A histidine, the kind of residue that carries the phosphate in bacterial phosphorelays, marks this site on an HPt domain-containing protein from Gammaproteobacteria. The binder is a nanobody, numbered sequentially along its chain rather than by an antibody scheme. All structures and effects on binding described here are computed, and none is measured in a laboratory.

Target: MNMARLNMSQIDELKDLMEEAFADLVETYISDCEEKITRLRAAIEASDAPLSAEISHSLKGSSANICAEDLSDLFKAIEDQARLDNLSQMPQPFSDVQDEYQRVKGALQNLL

Starting nanobody: EVQLVESGGGLVQAGGSLRLSCVASGIDIDELLIAWYRQPPGNERDWVATIVLQHPSYADSVKGRFTVSRDNAKNTLYLQMNSLEPEDTATYYCWDLRRKIWGQGTLVTVSS

Predicted complex (target, then binder):
């Protein structure tokens, strides 16, 4: 089974640089990501395109920082659609985000 | 095309301070996994500091004297260097861990 949810070469370098702070980094990411995913869903349901773009932009950046490139790309897709005011097609992309986030969360927790 | 440009180096007396800047172009800095390295004359490049999701990490030799930070509005990574010692003399580089891209470097010389 190939679970390439994280770039393992990059994540190994990050663990080496962060050492004992790596666990705190992972916990911060998980907490912030879950809070912001909840806020993103609410913004999409409220048809708030500017807020949806802002939240997804933040999640794109933090996911790239934790070496979760596929998840970062999913948030970029939501950001791009929100900036075009295309919120009516968001249920599928948002479902994809939730699925990928759960895989990323599991992968990060296994590295602790 | 991603580029990293360091600046702020120079000659300073021991005990002095300098602030280095690394300006990113071609990508938002909040999407970068970026770090400071330094290369003392005649030696290999050594890691200095990293900041990821507001969690800084430092090499033991610089802890308490150097501070890394980011300014996303200016697309810039900073390294504030205080209480400089002659051993801090080096060319300082910023490094993109994902793309394996170095900046050109900025020379810091600390005189006794």
């Amino acid at each position: 089974m190939n679970m390439a949810r994280l770039n393992m070469s990059q994540i190994d370098e990050l663990k080496d640089l962060m050492e004992e702070a790596f666990a705190d980094l992972v916990e911060t990411y998980i907490s912030d990501c879950e809070e912001k995913i909840t806020r993103l869903r609410a913004a999409i349901e409220a048809s708030d395109a500017p807020l949806s773009a802002e939240i997804s932009h933040s999640l794109k950046g933090s996911s790239a920082n934790i070496c979760a490139e596929d998840l970062s790309d999913l948030f970029k897709a939501i950001e791009d659609q929100a900036r075009l005011d295309n919120l009516s097609q968001m249920p599928q992309p948002f479902s994809d985000v939730q699925d990928e986030y759960q895989r990323v969360k599991g992968a990060l927790q296994n590295l602790l | 095309e991603v580029q990293l440009v360091e600046s702020g180096g120079g000659l300073v007396q021991a005990g002095g301070s300098l602030r280095l800047s690394c300006v990113a172009s071609g990508i938002d800095i909040d999407e970068l996994l970026i770090a400071w390295y330094r290369q003392p004359p005649g030696n290999e490049r050594d890691w200095v500091a990293t900041i990821v999701l507001q969690h800084p990490s430092y090499a033991d030799s610089v802890k308490g004297r150097f501070t890394v930070s980011r300014d996303n509005a200016k697309n810039t990574l900073y390294l504030q260097m205080n209480s400089l010692e002659p051993e801090d003399t080096a060319t300082y580089y910023c490094w993109d861990l994902r793309r394996k891209i170095w900046g050109q470097g900025t020379l810091v010389t600390v005189s006794s």

That histidine is the target's H57, on a largely helical surface that mixes polar residues such as E13, K60 and N65 with hydrophobic ones such as L14, M18 and L25. Every swap is in the binder, and the partners it touches are the target's. Each trial is compared with the best design so far, initially the starting nanobody.

What does D28N/D30Y do in CDR1, where D28 grazes the target's H57 and the backbone of D30 hydrogen-bonds to N65?

Prediction: The pair is expected to reduce affinity and is dropped. Y30 keeps the backbone bond, hydrogen-bonds to H57 and rests against H57 and G61, while N28 stays peripheral. These contacts do not explain the loss.

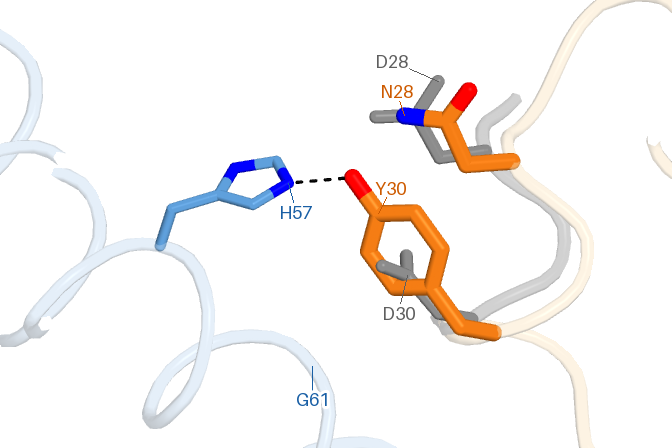
D28N/D30Y near the target's H57 and G61, with old side chains in gray, new ones in orange and target residues in blue. Dashes in these pictures mark polar contacts in a single prediction; the text counts only contacts that most of the models share.

How does L33Q/S57M fare? L33 in CDR1 brushes L14, N65 and C67, while S57 in CDR2 touches M18 and hydrogen-bonds to the L17 backbone.

Prediction: A large predicted loss rules it out. No reliable binding arrangement emerges. Glutamine may be too polar beside L14, or methionine too long for the space serine fills.

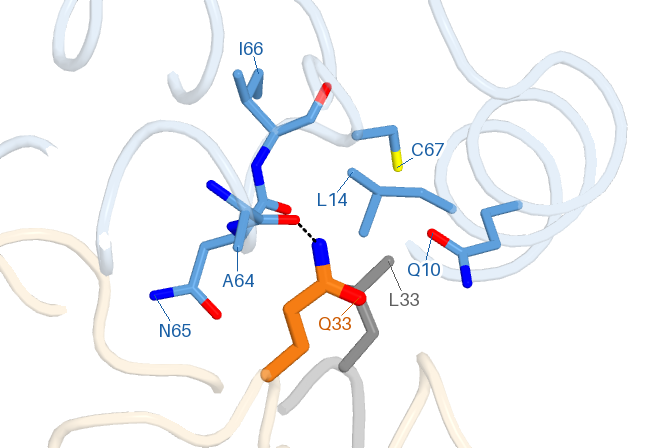
L33Q with the target's L14, N65 and C67.

What about L33I/H55V? L33 makes only those light contacts, and H55 in CDR2 lies against D24, L25 and T28, hydrogen-bonding to T28.

Prediction: This is a predicted gain, and both swaps are carried forward. I33 settles against N65. V55 gives up the hydrogen bond but keeps all those neighbors and adds M18. The binder's T50 now meets L17 and M18, and its S57 bonds to the M18 backbone. Compact, branched side chains probably let the loops sit closer, though neither swap is tested alone.

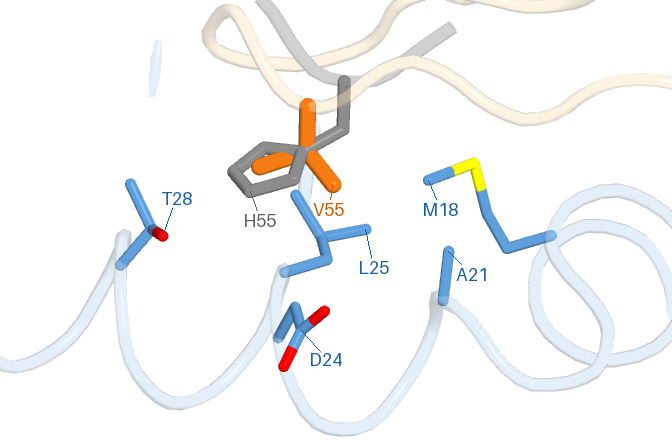
H55V among the target's M18, D24, L25 and T28.

T50 in CDR2 now rests on L17 and M18, and K100 in CDR3 forms a salt bridge with E13. What follows from T50P/K100E?

Prediction: Affinity is expected to fall, so neither swap stays. P50 keeps the same partners, but E100 places a negative charge beside the negative E13. Repulsion is the likely cost, although proline could also strain the backbone.

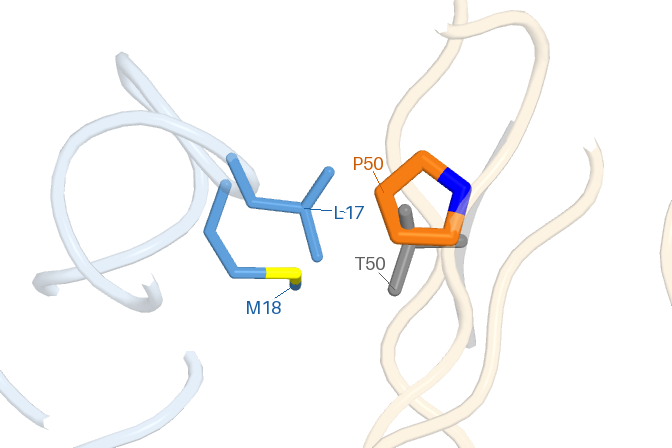
T50P beside the target's L17 and M18.

What happens with V52A/L53F in CDR2, where V52 touches M18, L25 and N65, and L53 touches L25, Y29, S62 and N65?

Prediction: The swaps are expected to enhance affinity and join the best design so far. A52 contacts L14 and L25. F53 spreads across T28, Y29, D32 and S62, and its backbone hydrogen-bonds to N65, as does the binder's framework residue R70. The ring plausibly fills this surface better, with alanine making room beside it.

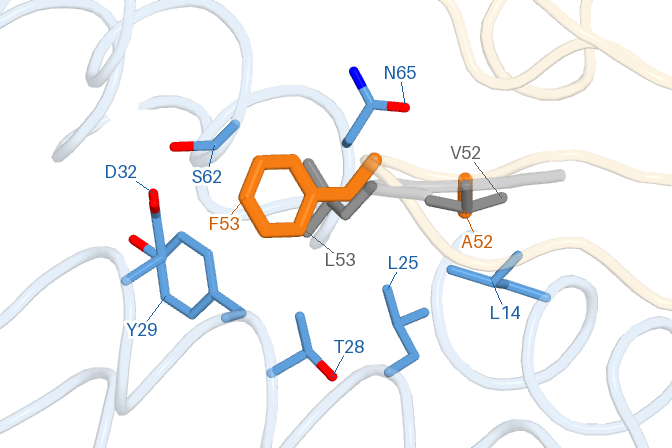
V52A/L53F with the target's L14, L25, T28, Y29, D32, S62 and N65.

In CDR3, L97 lies along Q10, E13 and L14, and K100 pairs with E13. How does L97Y/K100H compare?

Prediction: The predicted loss is large, and the pair is discarded. Y97 bonds to the Q10 backbone and reaches L17, but H100 only skims E13. Farther off, the binder's E31 loses its salt bridge with K60 and F53 its bond to N65, suggesting that the whole nanobody shifts.

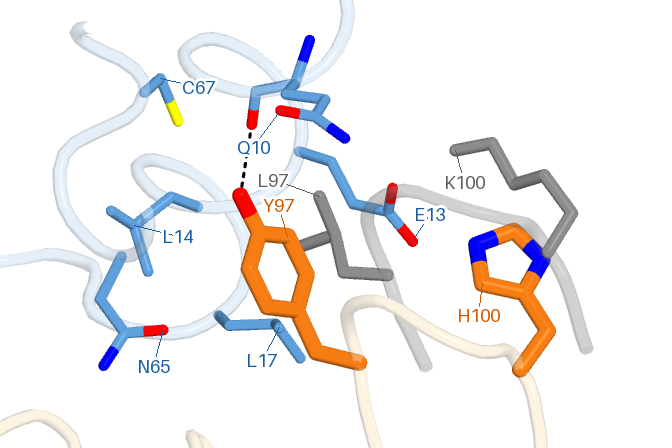
L97Y/K100H near the target's Q10, E13, L14 and L17.

What does E31M/A52E do, given that E31 in CDR1 forms a salt bridge with K60 and A52 sits against L14 and L25?

Prediction: It is expected to reduce affinity sharply and is not kept. The complex cannot be modelled with confidence. Methionine cannot form the salt bridge, and glutamate would push a charge between hydrophobic side chains, so either could contribute.

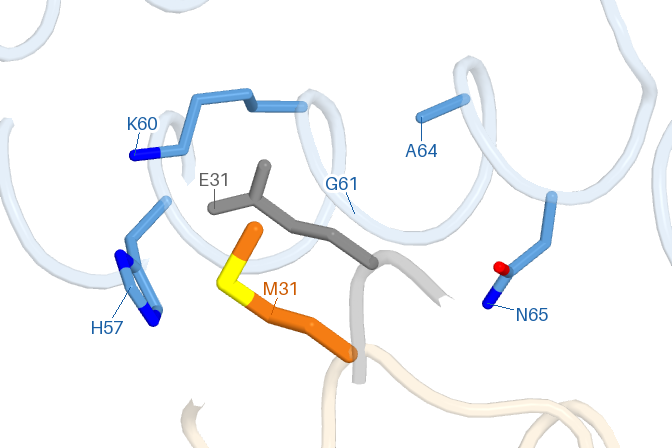
E31M near the target's H57, K60 and N65.

And E31L/L32M, which changes that same partner of K60 along with L32, a binder residue in faint contact with N65?

Prediction: A predicted loss leaves the best design so far unchanged. L31 only brushes K60, G61 and N65, and M32 remains marginal. The missing salt bridge is the likeliest cause. A pose survives without it, which suggests that A52E did much of the damage in the previous trial.

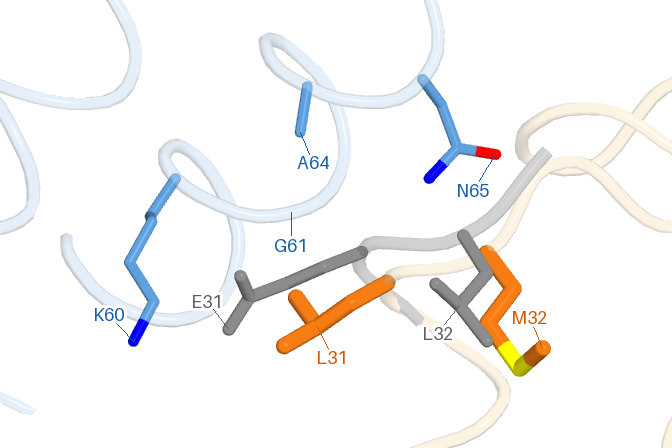
E31L/L32M beside the target's K60, G61 and N65.

P56 in CDR2 grazes M18 and A21. R98 in CDR3 touches Q10, hydrogen-bonds to it through backbone and side chain, and forms a salt bridge with E69. What comes of P56S/R98Q?

Prediction: The result is a predicted gain, and both swaps are adopted. Q98 stays against Q10 and keeps the backbone bond, but loses the side-chain bond and the salt bridge. S56 remains peripheral, while the binder's Q54 takes over from V55 in touching T28. Serine may let CDR2 relax, but the contacts offer no clear explanation.

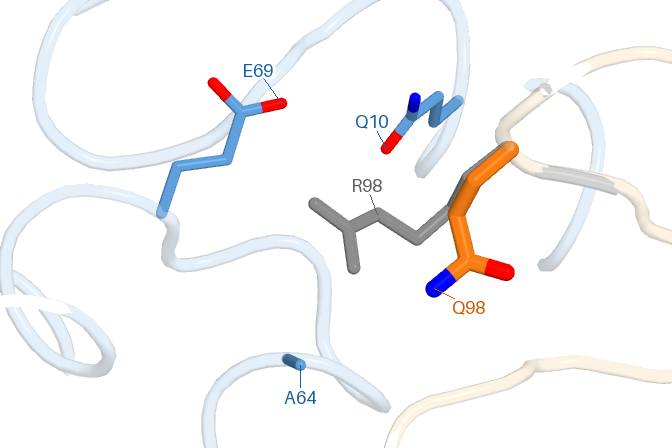
R98Q with the target's Q10, A64 and E69.

How does I51L/F53T turn out? I51 in CDR2 just reaches N65, while F53 covers L25, T28, Y29, D32 and S62.

Prediction: A large loss is predicted, and the swaps are set aside. L51 is as marginal as isoleucine. T53 touches L25, S62 and N65 and keeps its backbone bond, but leaves T28, Y29 and D32, and the binder's R70 lets go of N65. Threonine is probably too small to replace the ring.

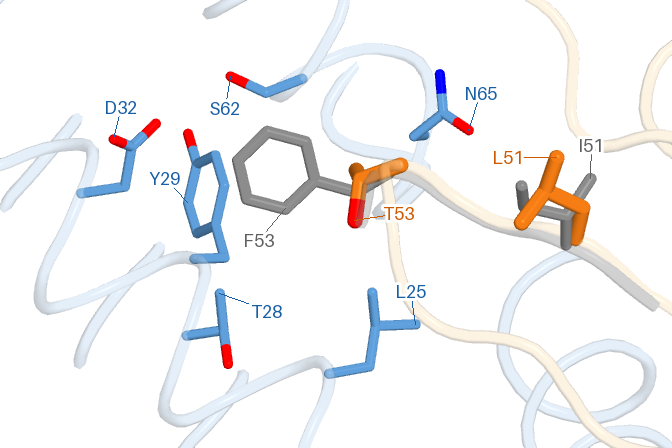
I51L/F53T with the target's L25, T28, Y29, D32, S62 and N65.

What of S56D/S57Y, where S56 skims M18 and A21, and S57 nestles against M18 and bonds to its backbone?

Prediction: Affinity is expected to drop steeply, so both serines stay. The modelling finds no dependable placement for the binder. Tyrosine may not fit so near the target's backbone, and aspartate may be unwelcome near the target's D24.

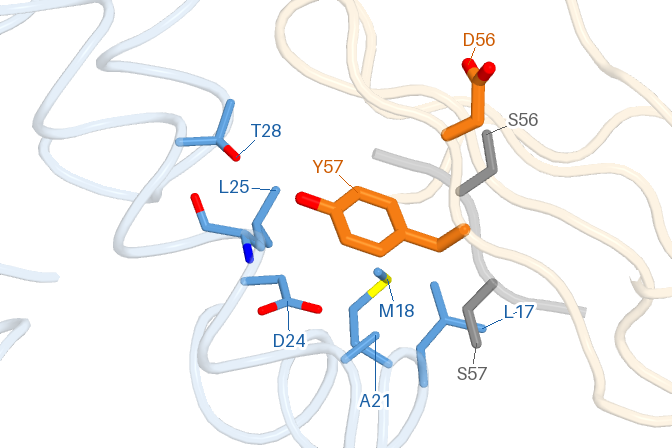
S56D/S57Y near the target's L17, M18, A21 and D24.

I33 now contacts L14 and N65, and S57 still bonds to the M18 backbone. What is the effect of I33V/S57L?

Prediction: This is a large predicted loss, and nothing is carried forward. V33 keeps the same partners, whereas L57 touches M18 without the hydrogen bond. Methionine, tyrosine and leucine at binder position 57 all accompany large losses, which suggests a need for a small hydroxyl-bearing side chain, though each comes with a second swap.

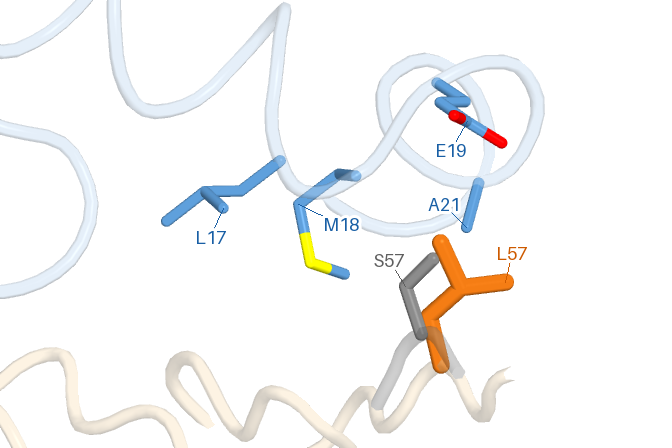
S57L beside the target's L17, M18 and A21.

What does D28Q/F53S bring, with D28 at the fringe of the target's H57 and the F53 ring lying over Y29 and its neighbors?

Prediction: The pair is expected to reduce affinity and is left behind. Q28 gains a hydrogen bond to H57, but S53 retains only the backbone bond to N65. An exposed polar contact apparently cannot repay the surface that the ring covered.

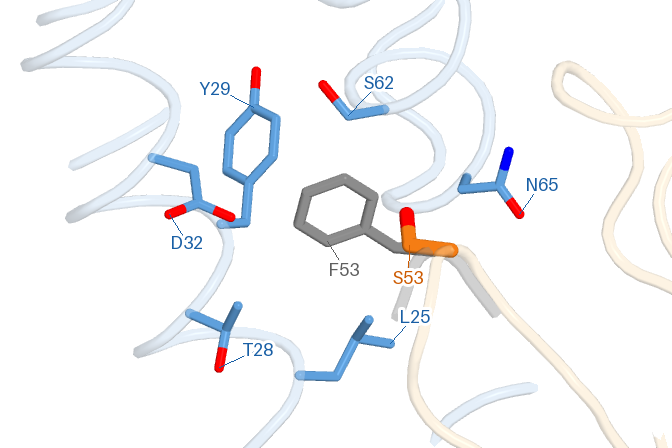
F53S with the target's L25, T28, Y29, D32 and S62.

How about D28E/V55I, where D28 grazes H57 and V55 sits among M18, D24 and L25?

Prediction: Predicted affinity is essentially unchanged, and the best design so far stands. E28 hydrogen-bonds to H57, and I55 keeps valine's partners. Position 55 seems to tolerate a slightly larger branched residue, and the extra bond to H57 shows no evident benefit.

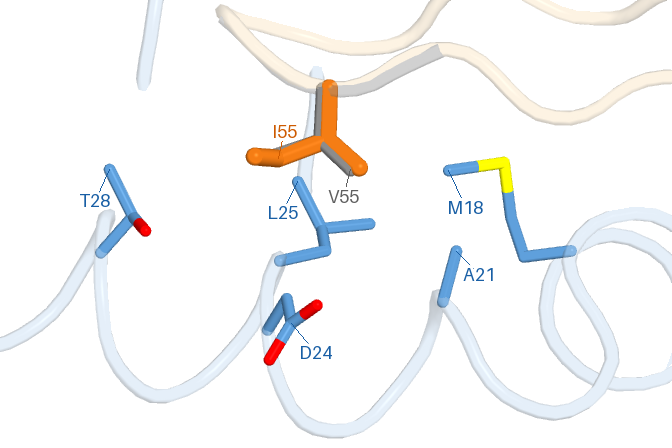
V55I among the target's M18, D24 and L25.

E31 pairs with K60, and F53 spans the surface from L25 to S62. Where does E31L/F53L lead?

Prediction: It leads to a predicted loss and is not adopted. L31 rests against K60 with no charge to offer. L53 holds L25, Y29, S62 and N65 but misses T28 and D32. Both the lost salt bridge and the smaller footprint probably matter.

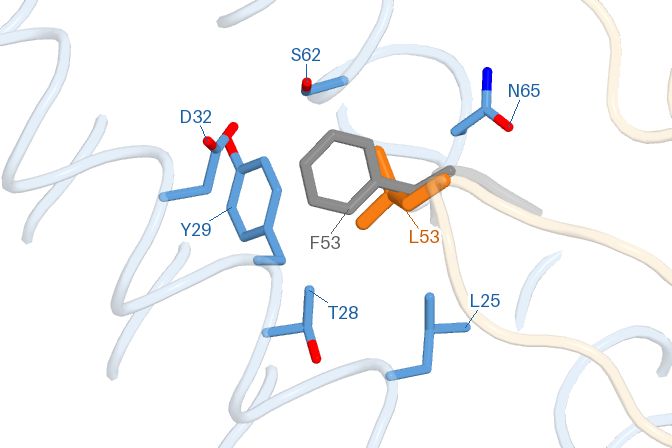
F53L with the target's L25, T28, Y29, D32 and S62.

What happens with L97Y/K100R, which changes the leucine on Q10, E13 and L14 and the lysine paired with E13?

Prediction: The swaps are expected to reduce affinity greatly and are dropped. R100 preserves the salt bridge, and Y97 again reaches L17 and bonds to the Q10 backbone. The binder's F53 loses Y29 and its bond to N65. Since a large loss recurs with the salt bridge intact, tyrosine is the likely cause, perhaps by levering the binder out of position.

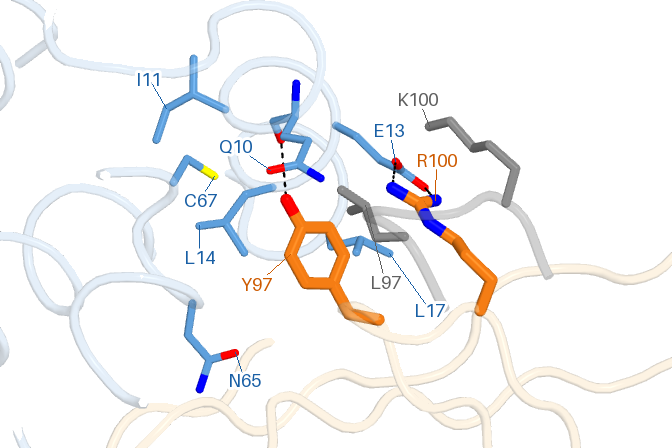
L97Y/K100R near the target's Q10, E13, L14 and L17.

How does V55L/L97H fare, when V55 touches M18, D24 and L25, and L97 touches Q10, E13 and L14?

Prediction: A large predicted loss means neither is kept. L55 loses M18. H97 trades E13 for L17 and bonds to the N65 backbone, while CDR1 rearranges and E31 loses its salt bridge with K60. A ring at position 97 again seems to disturb distant contacts, though V55L may share the blame.

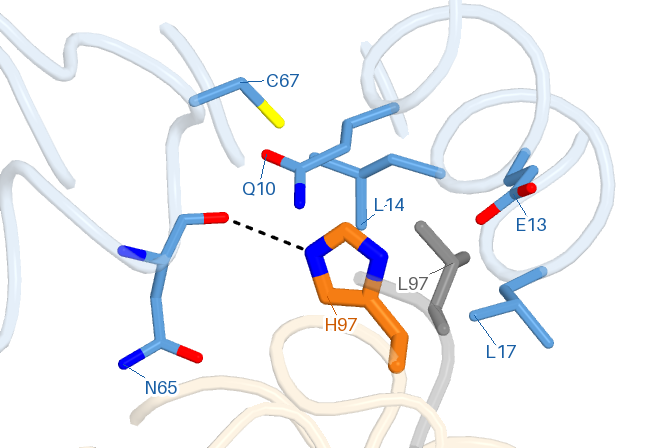
L97H with the target's Q10, L14, L17 and N65.

What results from F53L/L97R, replacing the ring over T28, Y29 and D32 and the leucine beside Q10, E13 and L14?

Prediction: Affinity is expected to fall sharply, and the pair is discarded. L53 loses T28, D32 and the backbone bond to N65. R97 forms a salt bridge with E13 and touches L17, but abandons Q10 and L14. F53L accompanied a milder loss earlier, so arginine probably adds to the cost. As with every replacement of L97, the binder's A52 parts from L14.

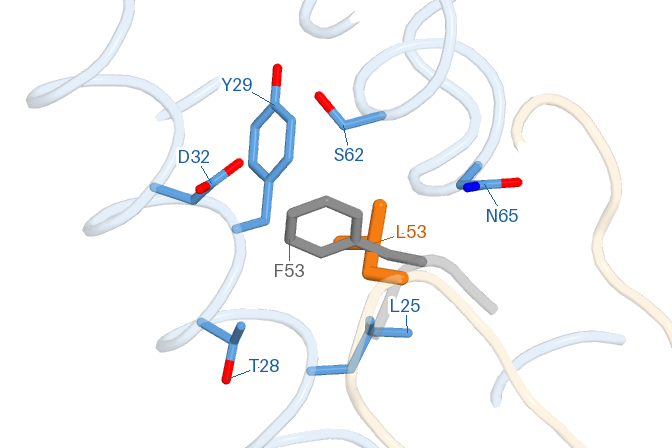
F53L with the target's L25, Y29, S62 and N65.

The best design overall carries L33I/V52A/L53F/H55V/P56S/R98Q. It shows a large predicted gain over the starting nanobody, with a confidently modelled interface.

Final nanobody: EVQLVESGGGLVQAGGSLRLSCVASGIDIDELIIAWYRQPPGNERDWVATIAFQVSSYADSVKGRFTVSRDNAKNTLYLQMNSLEPEDTATYYCWDLQRKIWGQGTLVTVSS

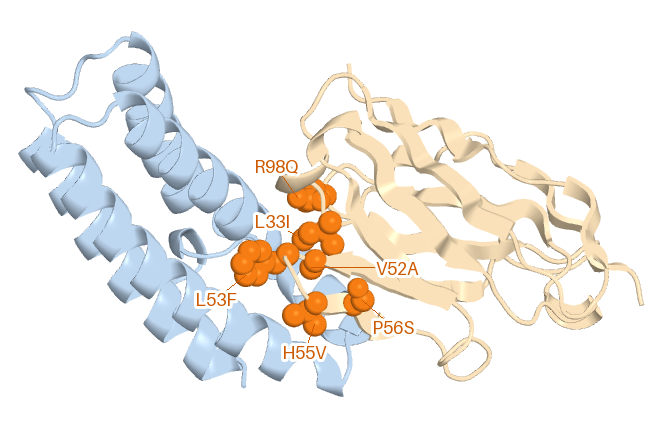
The final complex, with the target in pale blue, the binder in pale orange and side chains that differ from the start as orange spheres.

What does this target want from a binder? Bearing in mind that every swap is tested in a pair, the predictions favor a close-fitting CDR2: an aromatic F53 over the target's T28, Y29, D32 and S62, a small A52 against L14 and L25, valine or isoleucine at 55 against M18 and L25, and S57 bonded to the M18 backbone. On either side, they favor the binder's I33 and L97 against L14, an acidic residue at 31 for K60, and a basic one at 100 for E13. The target's N65 takes hydrogen bonds from the binder's R70 and the backbones of D30 and F53.

The predictions disfavor smaller side chains at binder position 53, bulk at 57, rings or arginine at 97, and negative charge at 52 or 100. Added hydrogen bonds to the target's H57 bring no evident reward, and a new polar contact does not appear to make up for disturbing the fit around L14, M18 and Y29.